How can an antibody grip a largely helical surface where greasy side chains lie among charged ones? It has to cover the hydrophobic patches without stranding a charge away from water or a partner. Here that surface belongs to a DUF2267 domain-containing protein from Streptomyces.

Target sequence: MQLEEFLDDIRVRGGYDSPLSAAQAAEAALEILGAHLVGDDLIDLARLLPHQCTPVLACTAPASEPLTPSAFIAAVADRTDGDLLAGRRHATAVLSAITAAADEAVLTRLITQLPPGYDELFGHAEPVVATSA

Starting antibody Fv: VH: DVQLQESGPSLVKPSQTLSLTCSVTGDNSKLPFWSWIRKFPGNRLEYMGYVFYEDETVYNPSLKSRISITRDTSKNQYYLDLNSVTTEDTATYYCANLPLDYWGQGTLVTVSA VL: DIVLTQSPATLSVTPGNSVSLSCRASQSIYINLHWYQQKSHESPRLLIKAAGRLASGIPSRFSGSGSGTDFTLSINSVETEDFGMYFCQQFAGKPPTFGGGTKLEIK

Folding the sequences together gives this model.
Amino acid sequence: MQLEEFLDDIRVRGGYDSPLSAAQAAEAALEILGAHLVGDDLIDLARLLPHQCTPVLACTAPASEPLTPSAFIAAVADRTDGDLLAGRRHATAVLSAITAAADEAVLTRLITQLPPGYDELFGHAEPVVATSA
Amino acid sequence: DVQLQESGPSLVKPSQTLSLTCSVTGDNSKLPFWSWIRKFPGNRLEYMGYVFYEDETVYNPSLKSRISITRDTSKNQYYLDLNSVTTEDTATYYCANLPLDYWGQGTLVTVSA
Amino acid sequence: DIVLTQSPATLSVTPGNSVSLSCRASQSIYINLHWYQQKSHESPRLLIKAAGRLASGIPSRFSGSGSGTDFTLSINSVETEDFGMYFCQQFAGKPPTFGGGTKLEIK
């Protein structure tokens, strides 16, 4: 997959005004996601995405526990100097674009390596009519 | 924190293999990618390649037939082997992680008869 | 290979003044452009990730901008410890490449 296609998909999903904003969201979300993956999971994700994403996924952050979906959103918000709504926007835009890029087997294995609840961020099915928040 | 230190010979004869070691101290469980970079006389930097977790490697195509990057996880060490060197391989060699935010001090290797 | 052309090759500045360093890519690299500082007898130090994101521990007087082919590193109010070599680097193409560098020196 080409980087331009991946970033344009993120731009549309996140409703960003520019490719720059989409690329910044991707850098933040991918860096945090990569810190939760080890071994074959990290390799498989790096191979699915444009090769320019590989150094972003290879973060050197200190050891940490895997983040819950809400903590992931908060980490993305903090990394992008935004509020929690912005963090959720970035997280869903990037993770759902990964869903579009990945085959089903890789996506399923990726999600099962993460804490419960990430399927929503990746854009896996929720009931069609979510309760109004 | 992570600290990196290159070691190996400072002088290598043409046609020999240049072999360098990168020793890592600190928490290396978070360093899945490991790179070698060199700086030629005249301040030109060249990315040589990296090794990833399961001994997967990515090499600069200009070096692909001569280069080998490997690791020993039990020693927290990463290695560069560059075969069939010439005087044009004289450079300062650095090890670094893939996002290139941790660098070793560098070691000057001179290739001379 | 993607060629990164840095300009100027040497930039002389009086401490306290602000400067901008240019890096131009031979083709679009989007935001996959990183900036490094290297002082004499030291290893390179990452300053800016992804065109504009300040690396951890780097003073806020450094900033980066640009996308596509034209990128700028700005240093607001240069301090004496800022003198040295500056390199841009891309990870968009294979192989990754570095620019030829800009030497920042005291005027």

Every structure and change in binding described here is predicted, with nothing measured. HC and LC mark the antibody's heavy and light chains, and unprefixed residues belong to the target. Each chain is numbered sequentially. Each variant builds on the working design, the best so far.

What happens with LC p.Tyr30Ser and LC p.Arg53Tyr? The original tyrosine rests on Leu3 and Leu7, while the arginine forms salt bridges with Glu27 and Glu31 beside the like-charged Arg79.

Result: Predicted affinity falls sharply, and both are discarded. No reliable binding pose emerges. Losing hydrophobic cover, charge pairing or both could be responsible.

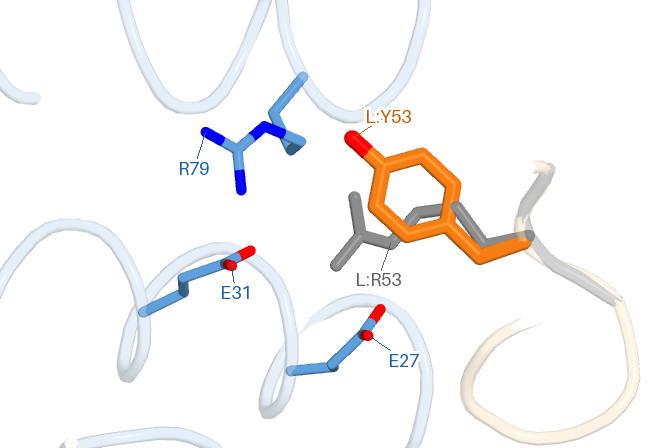
LC p.Arg53Tyr overlaid on the earlier pose, with the old side chain gray, the new one orange, and target Glu27, Glu31 and Arg79 blue. The close-ups each come from a single predicted structure, whose polar contacts are dashed; the discussion ignores those that don't recur across predictions.

What about HC p.Asp101Thr with LC p.Ala92Tyr? The aspartate has no stable target contact, and the alanine makes backbone hydrogen bonds to His51 and Gln52.

Result: Computed binding goes up, and this becomes the working design. LC Tyr92 keeps those bonds, lies against Leu3 and Gln52, and hydrogen-bonds to Glu4. HC Thr101 only grazes Cys59. The tyrosine's ring and hydroxyl seem suited to this mixed patch, though neither mutation is tested alone.

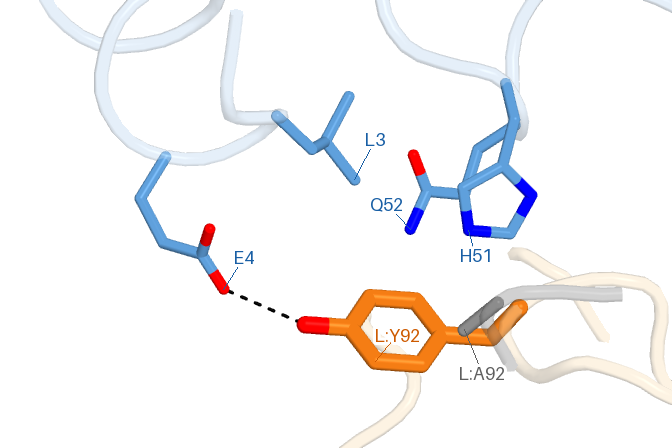
LC p.Ala92Tyr beside Leu3, Glu4, His51 and Gln52.

How do HC p.Tyr53Phe and LC p.Phe91Leu fare? The existing tyrosine contacts Ile43 and Arg47, and the phenylalanine sits on Pro55.

Result: Predicted affinity hardly moves, so neither is kept. The pose shifts, with HC Phe53 meeting Leu42 and Ile43 and LC Leu91 just brushing Gln52 and Pro55. Contacts gained and lost elsewhere may cancel out.

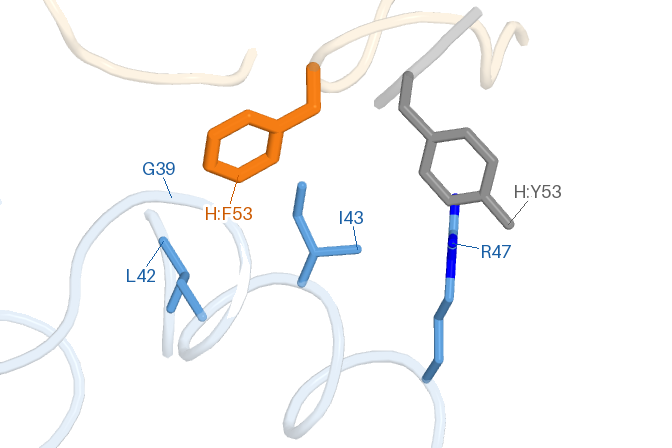
HC p.Tyr53Phe beside Gly39, Leu42, Ile43 and Arg47.

What does LC p.Phe91His do, exchanging the ring on Pro55 for a more polar one?

Result: Computed binding stays about level, and the working design stands. Histidine also rests on Pro55, suggesting that either flat ring can serve.

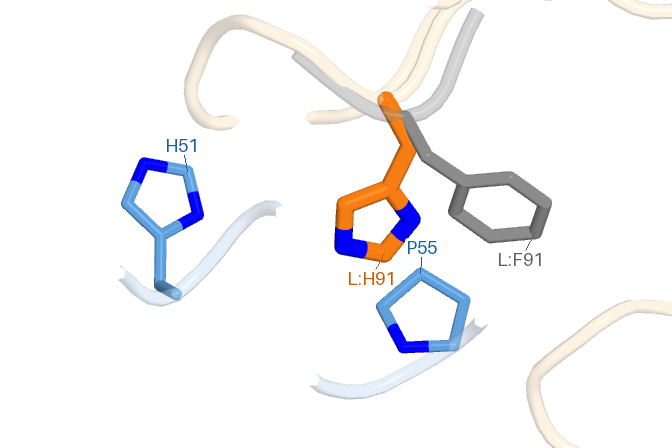
LC p.Phe91His near His51 and Pro55.

What follows from HC p.Tyr53Ser and LC p.Lys94Glu? The tyrosine lies against Ile43 and Arg47, the lysine against His51.

Result: Little change in affinity is expected, and the pair is dropped. HC Ser53 scarcely reaches Ile43. LC Glu94 still contacts His51, although LC Tyr92 loses its backbone bond to that residue. Apparently neither the removed ring nor the positive charge is essential.

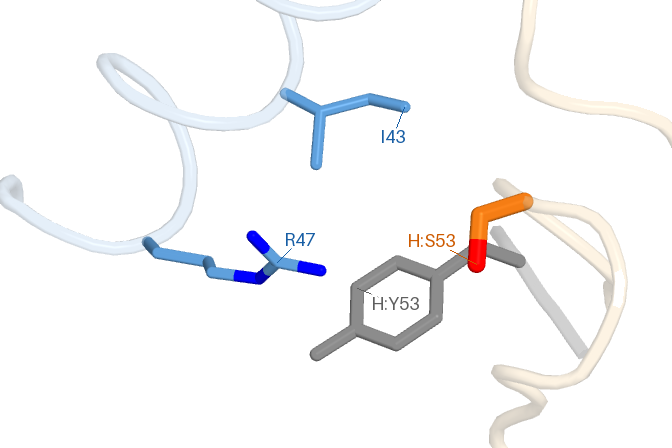
HC p.Tyr53Ser near Ile43 and Arg47.

HC Pro99 nestles against Pro55 and Cys59, so what comes of HC p.Pro99Thr?

Result: Predicted affinity falls steeply, and proline stays. Threonine touches the same residues, while HC Leu98 gains Thr54 and HC Phe33 loses Leu42. These contacts hardly explain so large a drop; proline's rigid ring may hold the CDR-H3 loop in shape.

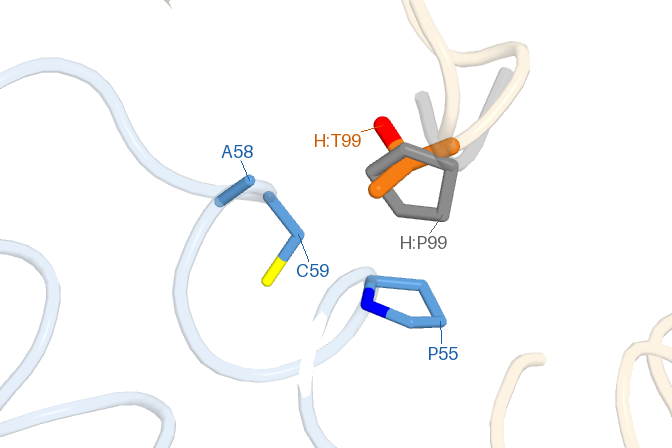
HC p.Pro99Thr with Pro55, Ala58 and Cys59.

What is the effect of HC p.Ser29Met with HC p.Phe52Gly? The serine skims Gly39, and the phenylalanine lightly touches Ile43 and Arg47.

Result: The pair is expected to reduce affinity and is set aside. Methionine reaches Ala61, and glycine makes no lasting contact. HC Pro32 gains Ala58 as HC Phe33 loses Leu42. This variant alone cannot show which mutation is costly.

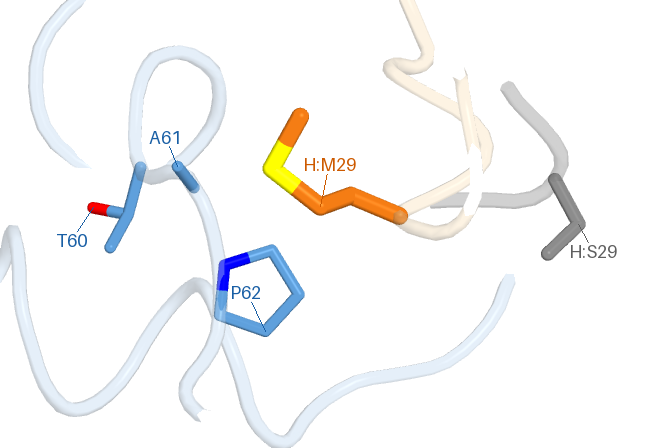
HC p.Ser29Met near Thr60, Ala61 and Pro62, with the earlier binder overlaid on the new pose.

How does the interface respond to HC p.Phe33Asn and LC p.Gly93Tyr? The phenylalanine spans Leu42, Thr54 and Ala58, while the glycine grazes His51.

Result: Computed binding goes far down, and both are rejected. No pose can be trusted. A small polar amide probably covers this largely nonpolar patch poorly, but replacing glycine with tyrosine could also strain its loop.

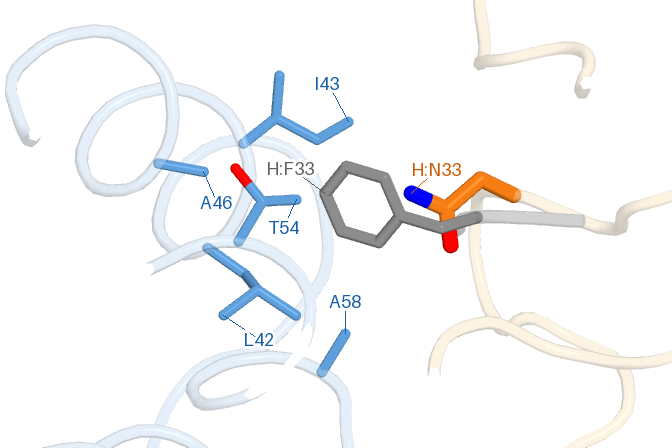
HC p.Phe33Asn overlaid on the earlier pose, among Leu42, Ile43, Ala46, Thr54 and Ala58.

Where do HC p.Leu98Gln and LC p.Tyr30Phe lead? The leucine touches Pro55, and the tyrosine covers Leu3, Glu4 and Leu7.

Result: Predicted affinity is much the same, and the working design remains. In a shifted pose, glutamine still meets Pro55, while LC Phe30 lies on Leu7, Pro19 and Ala23. The heavy chain trades several contacts, perhaps evenly.

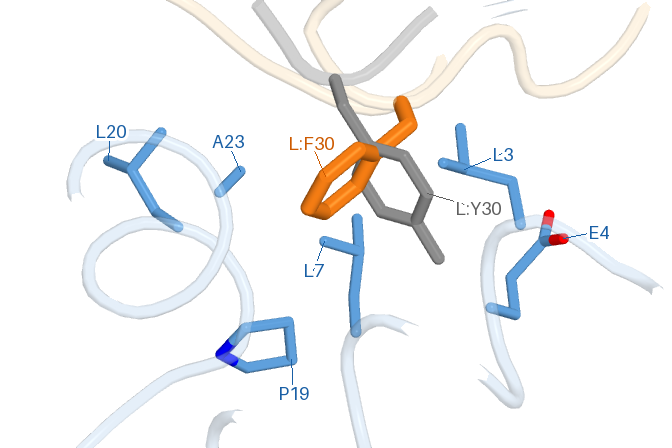
LC p.Tyr30Phe among Leu3, Glu4, Leu7, Pro19, Leu20 and Ala23.

What if HC p.Leu31Arg accompanies LC p.Phe91Val? The leucine only brushes Ala58 and Thr60, and the phenylalanine rests on Pro55.

Result: Computed binding goes down, so neither is adopted. Arginine contacts Leu42 and hydrogen-bonds to the backbones of Gly34 and Cys59. Valine merely skims Gln52, both it and HC Pro99 lose Pro55, and HC Lys30 loses Pro62. The new bonds may not repay the lost packing.

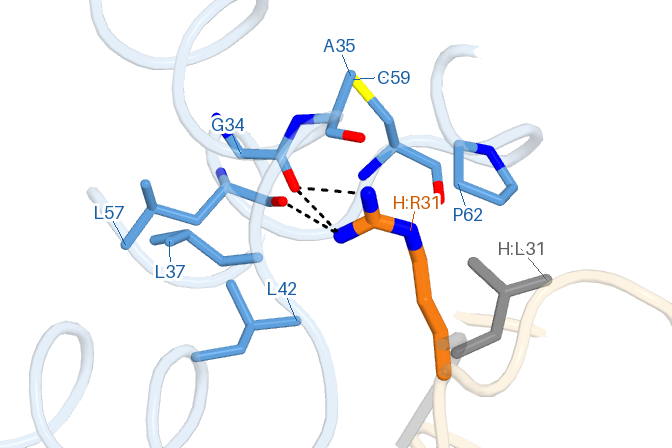
HC p.Leu31Arg with nearby residues including Gly34, Leu42 and Cys59.

How about HC p.Phe52Arg with HC p.Pro99Val? The phenylalanine just reaches Ile43 and Arg47, and the proline sits against Pro55 and Cys59.

Result: This variant is expected to reduce affinity greatly and is discarded. Arginine hydrogen-bonds to Thr54, and valine contacts Pro55, Ala58 and Cys59. However, HC Glu56 loses its salt bridge with Arg47, and HC Leu98 leaves Pro55. Removing proline is again a suspect, though the arginine may contribute.

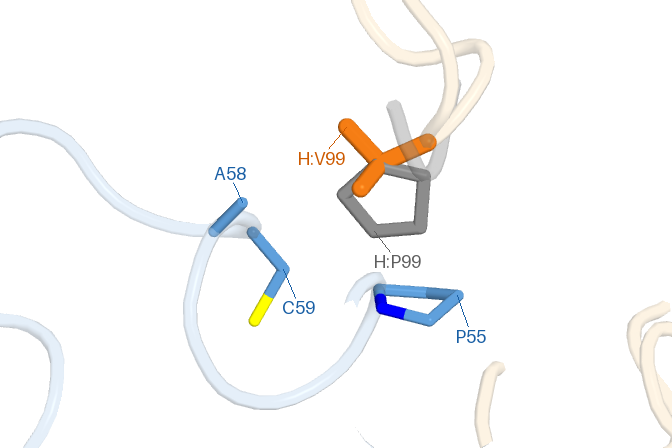
HC p.Pro99Val with Pro55, Ala58 and Cys59.

What do HC p.Ser29Thr and LC p.Lys94Tyr bring? The serine has slight contact with Gly39, and the lysine leans on His51.

Result: Predicted affinity falls, and the pair is left behind. Threonine finds no stable partner, and tyrosine only grazes His51. Thinner contact at either position might account for the decline.

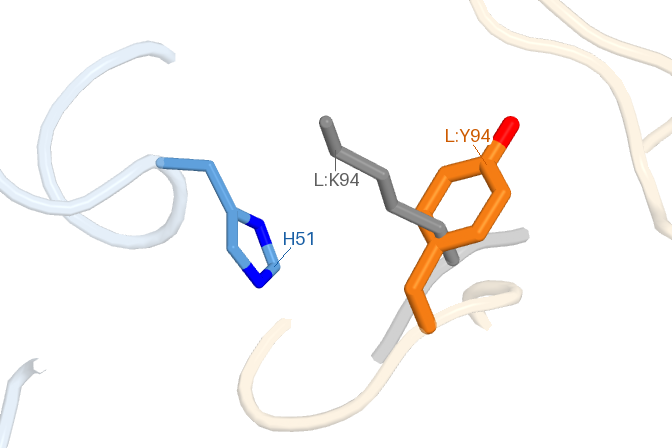
LC p.Lys94Tyr beside His51.

What does HC p.Phe52Gly do alone, removing the ring that brushes Ile43 and Arg47?

Result: Computed binding is essentially unchanged, and phenylalanine is retained. Glycine has no steady contact and HC Phe33 loses Leu42, but HC Glu54 pairs with Arg47 and HC Leu98 gains Thr54. The earlier decline with this mutation therefore probably involves HC p.Ser29Met, alone or in combination.

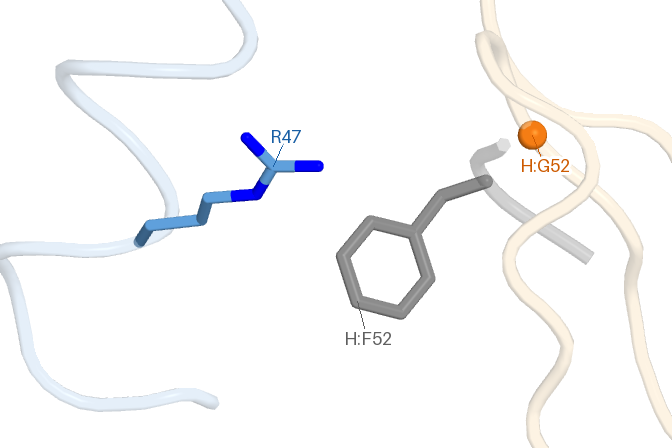
HC p.Phe52Gly near Arg47.

LC Asn32 lightly touches Leu3 and Gln52, so what comes of LC p.Asn32Tyr?

Result: Predicted affinity rises, and the mutation joins the working design. Tyrosine settles against both residues, while HC Phe33 gains Ala46 and LC Tyr30 gains Leu20. Fuller packing seems to outweigh the loss of HC Leu98's contact with Pro55 and of the salt bridges from LC Lys49 to Glu31 and LC Arg53 to Glu27.

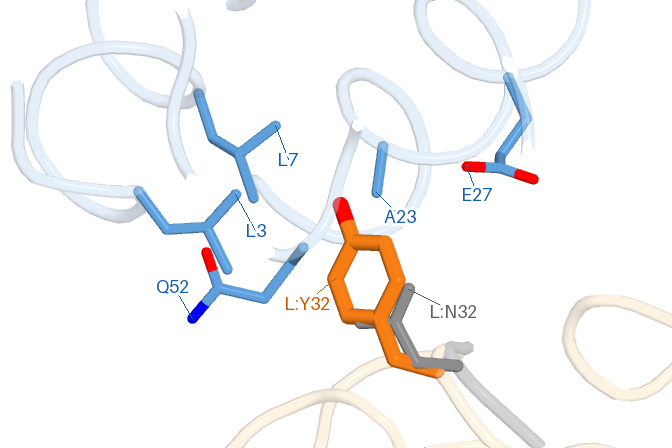
LC p.Asn32Tyr among Leu3, Leu7, Ala23, Glu27 and Gln52.

What happens when HC p.Tyr50Phe takes the hydroxyl from a side chain that skims His51?

Result: Computed binding goes down, and tyrosine stays. Phenylalanine makes no lasting target contact, although HC Leu31 gains Thr60 and LC Lys49 pairs with Glu31 again. The hydroxyl may support a polar interaction or the loop's shape, but the contacts leave this unsettled.

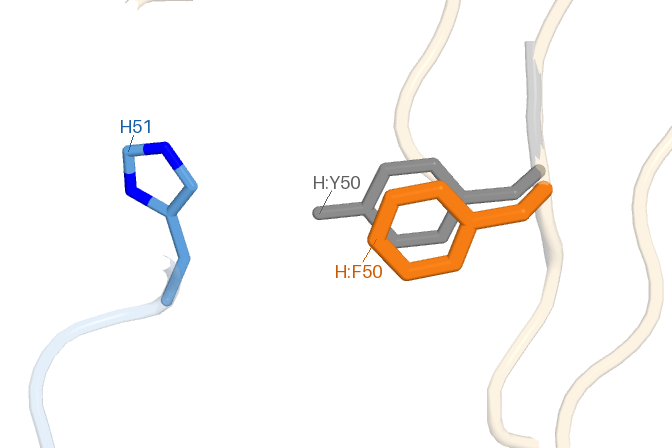
HC p.Tyr50Phe near His51.

The best design overall carries HC p.Asp101Thr, LC p.Ala92Tyr and LC p.Asn32Tyr. Together they are expected to enhance affinity greatly over the start, and the interface is modelled with confidence.

Final sequence: VH: DVQLQESGPSLVKPSQTLSLTCSVTGDNSKLPFWSWIRKFPGNRLEYMGYVFYEDETVYNPSLKSRISITRDTSKNQYYLDLNSVTTEDTATYYCANLPLTYWGQGTLVTVSA VL: DIVLTQSPATLSVTPGNSVSLSCRASQSIYIYLHWYQQKSHESPRLLIKAAGRLASGIPSRFSGSGSGTDFTLSINSVETEDFGMYFCQQFYGKPPTFGGGTKLEIK

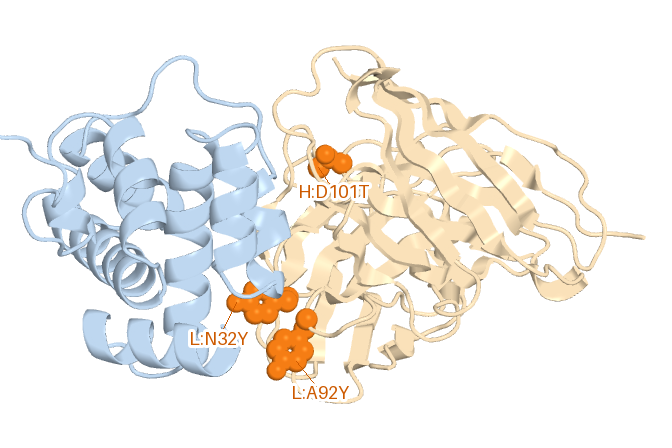
The final complex, with the target pale blue, the binder pale orange and the side chains changed from the start as orange spheres.

What, then, does this target want? The predictions favor tyrosines at LC 32 and LC 92, covering Leu3 and Gln52, with the latter also bonding to Glu4. Beside them, an aromatic ring at LC 30 covers Leu7. They also favor keeping hydrophobic HC Phe33 over Leu42, Thr54 and Ala58, rigid HC Pro99 against Pro55 and Cys59, and the hydroxyl of HC Tyr50. Charge pairs from HC Glu56 to Arg47 and LC Arg53 to Glu31 complete the modelled interface, though neither is tested alone.

HC 52, HC 53, HC 98 and LC 91 accept some substitutions with little computed effect. The predictions argue most directly against replacing HC Pro99 or removing the HC Tyr50 hydroxyl. Less certainly, since the evidence comes from paired mutations, they discourage larger residues at HC 29 and small polar ones at HC 33 or LC 30.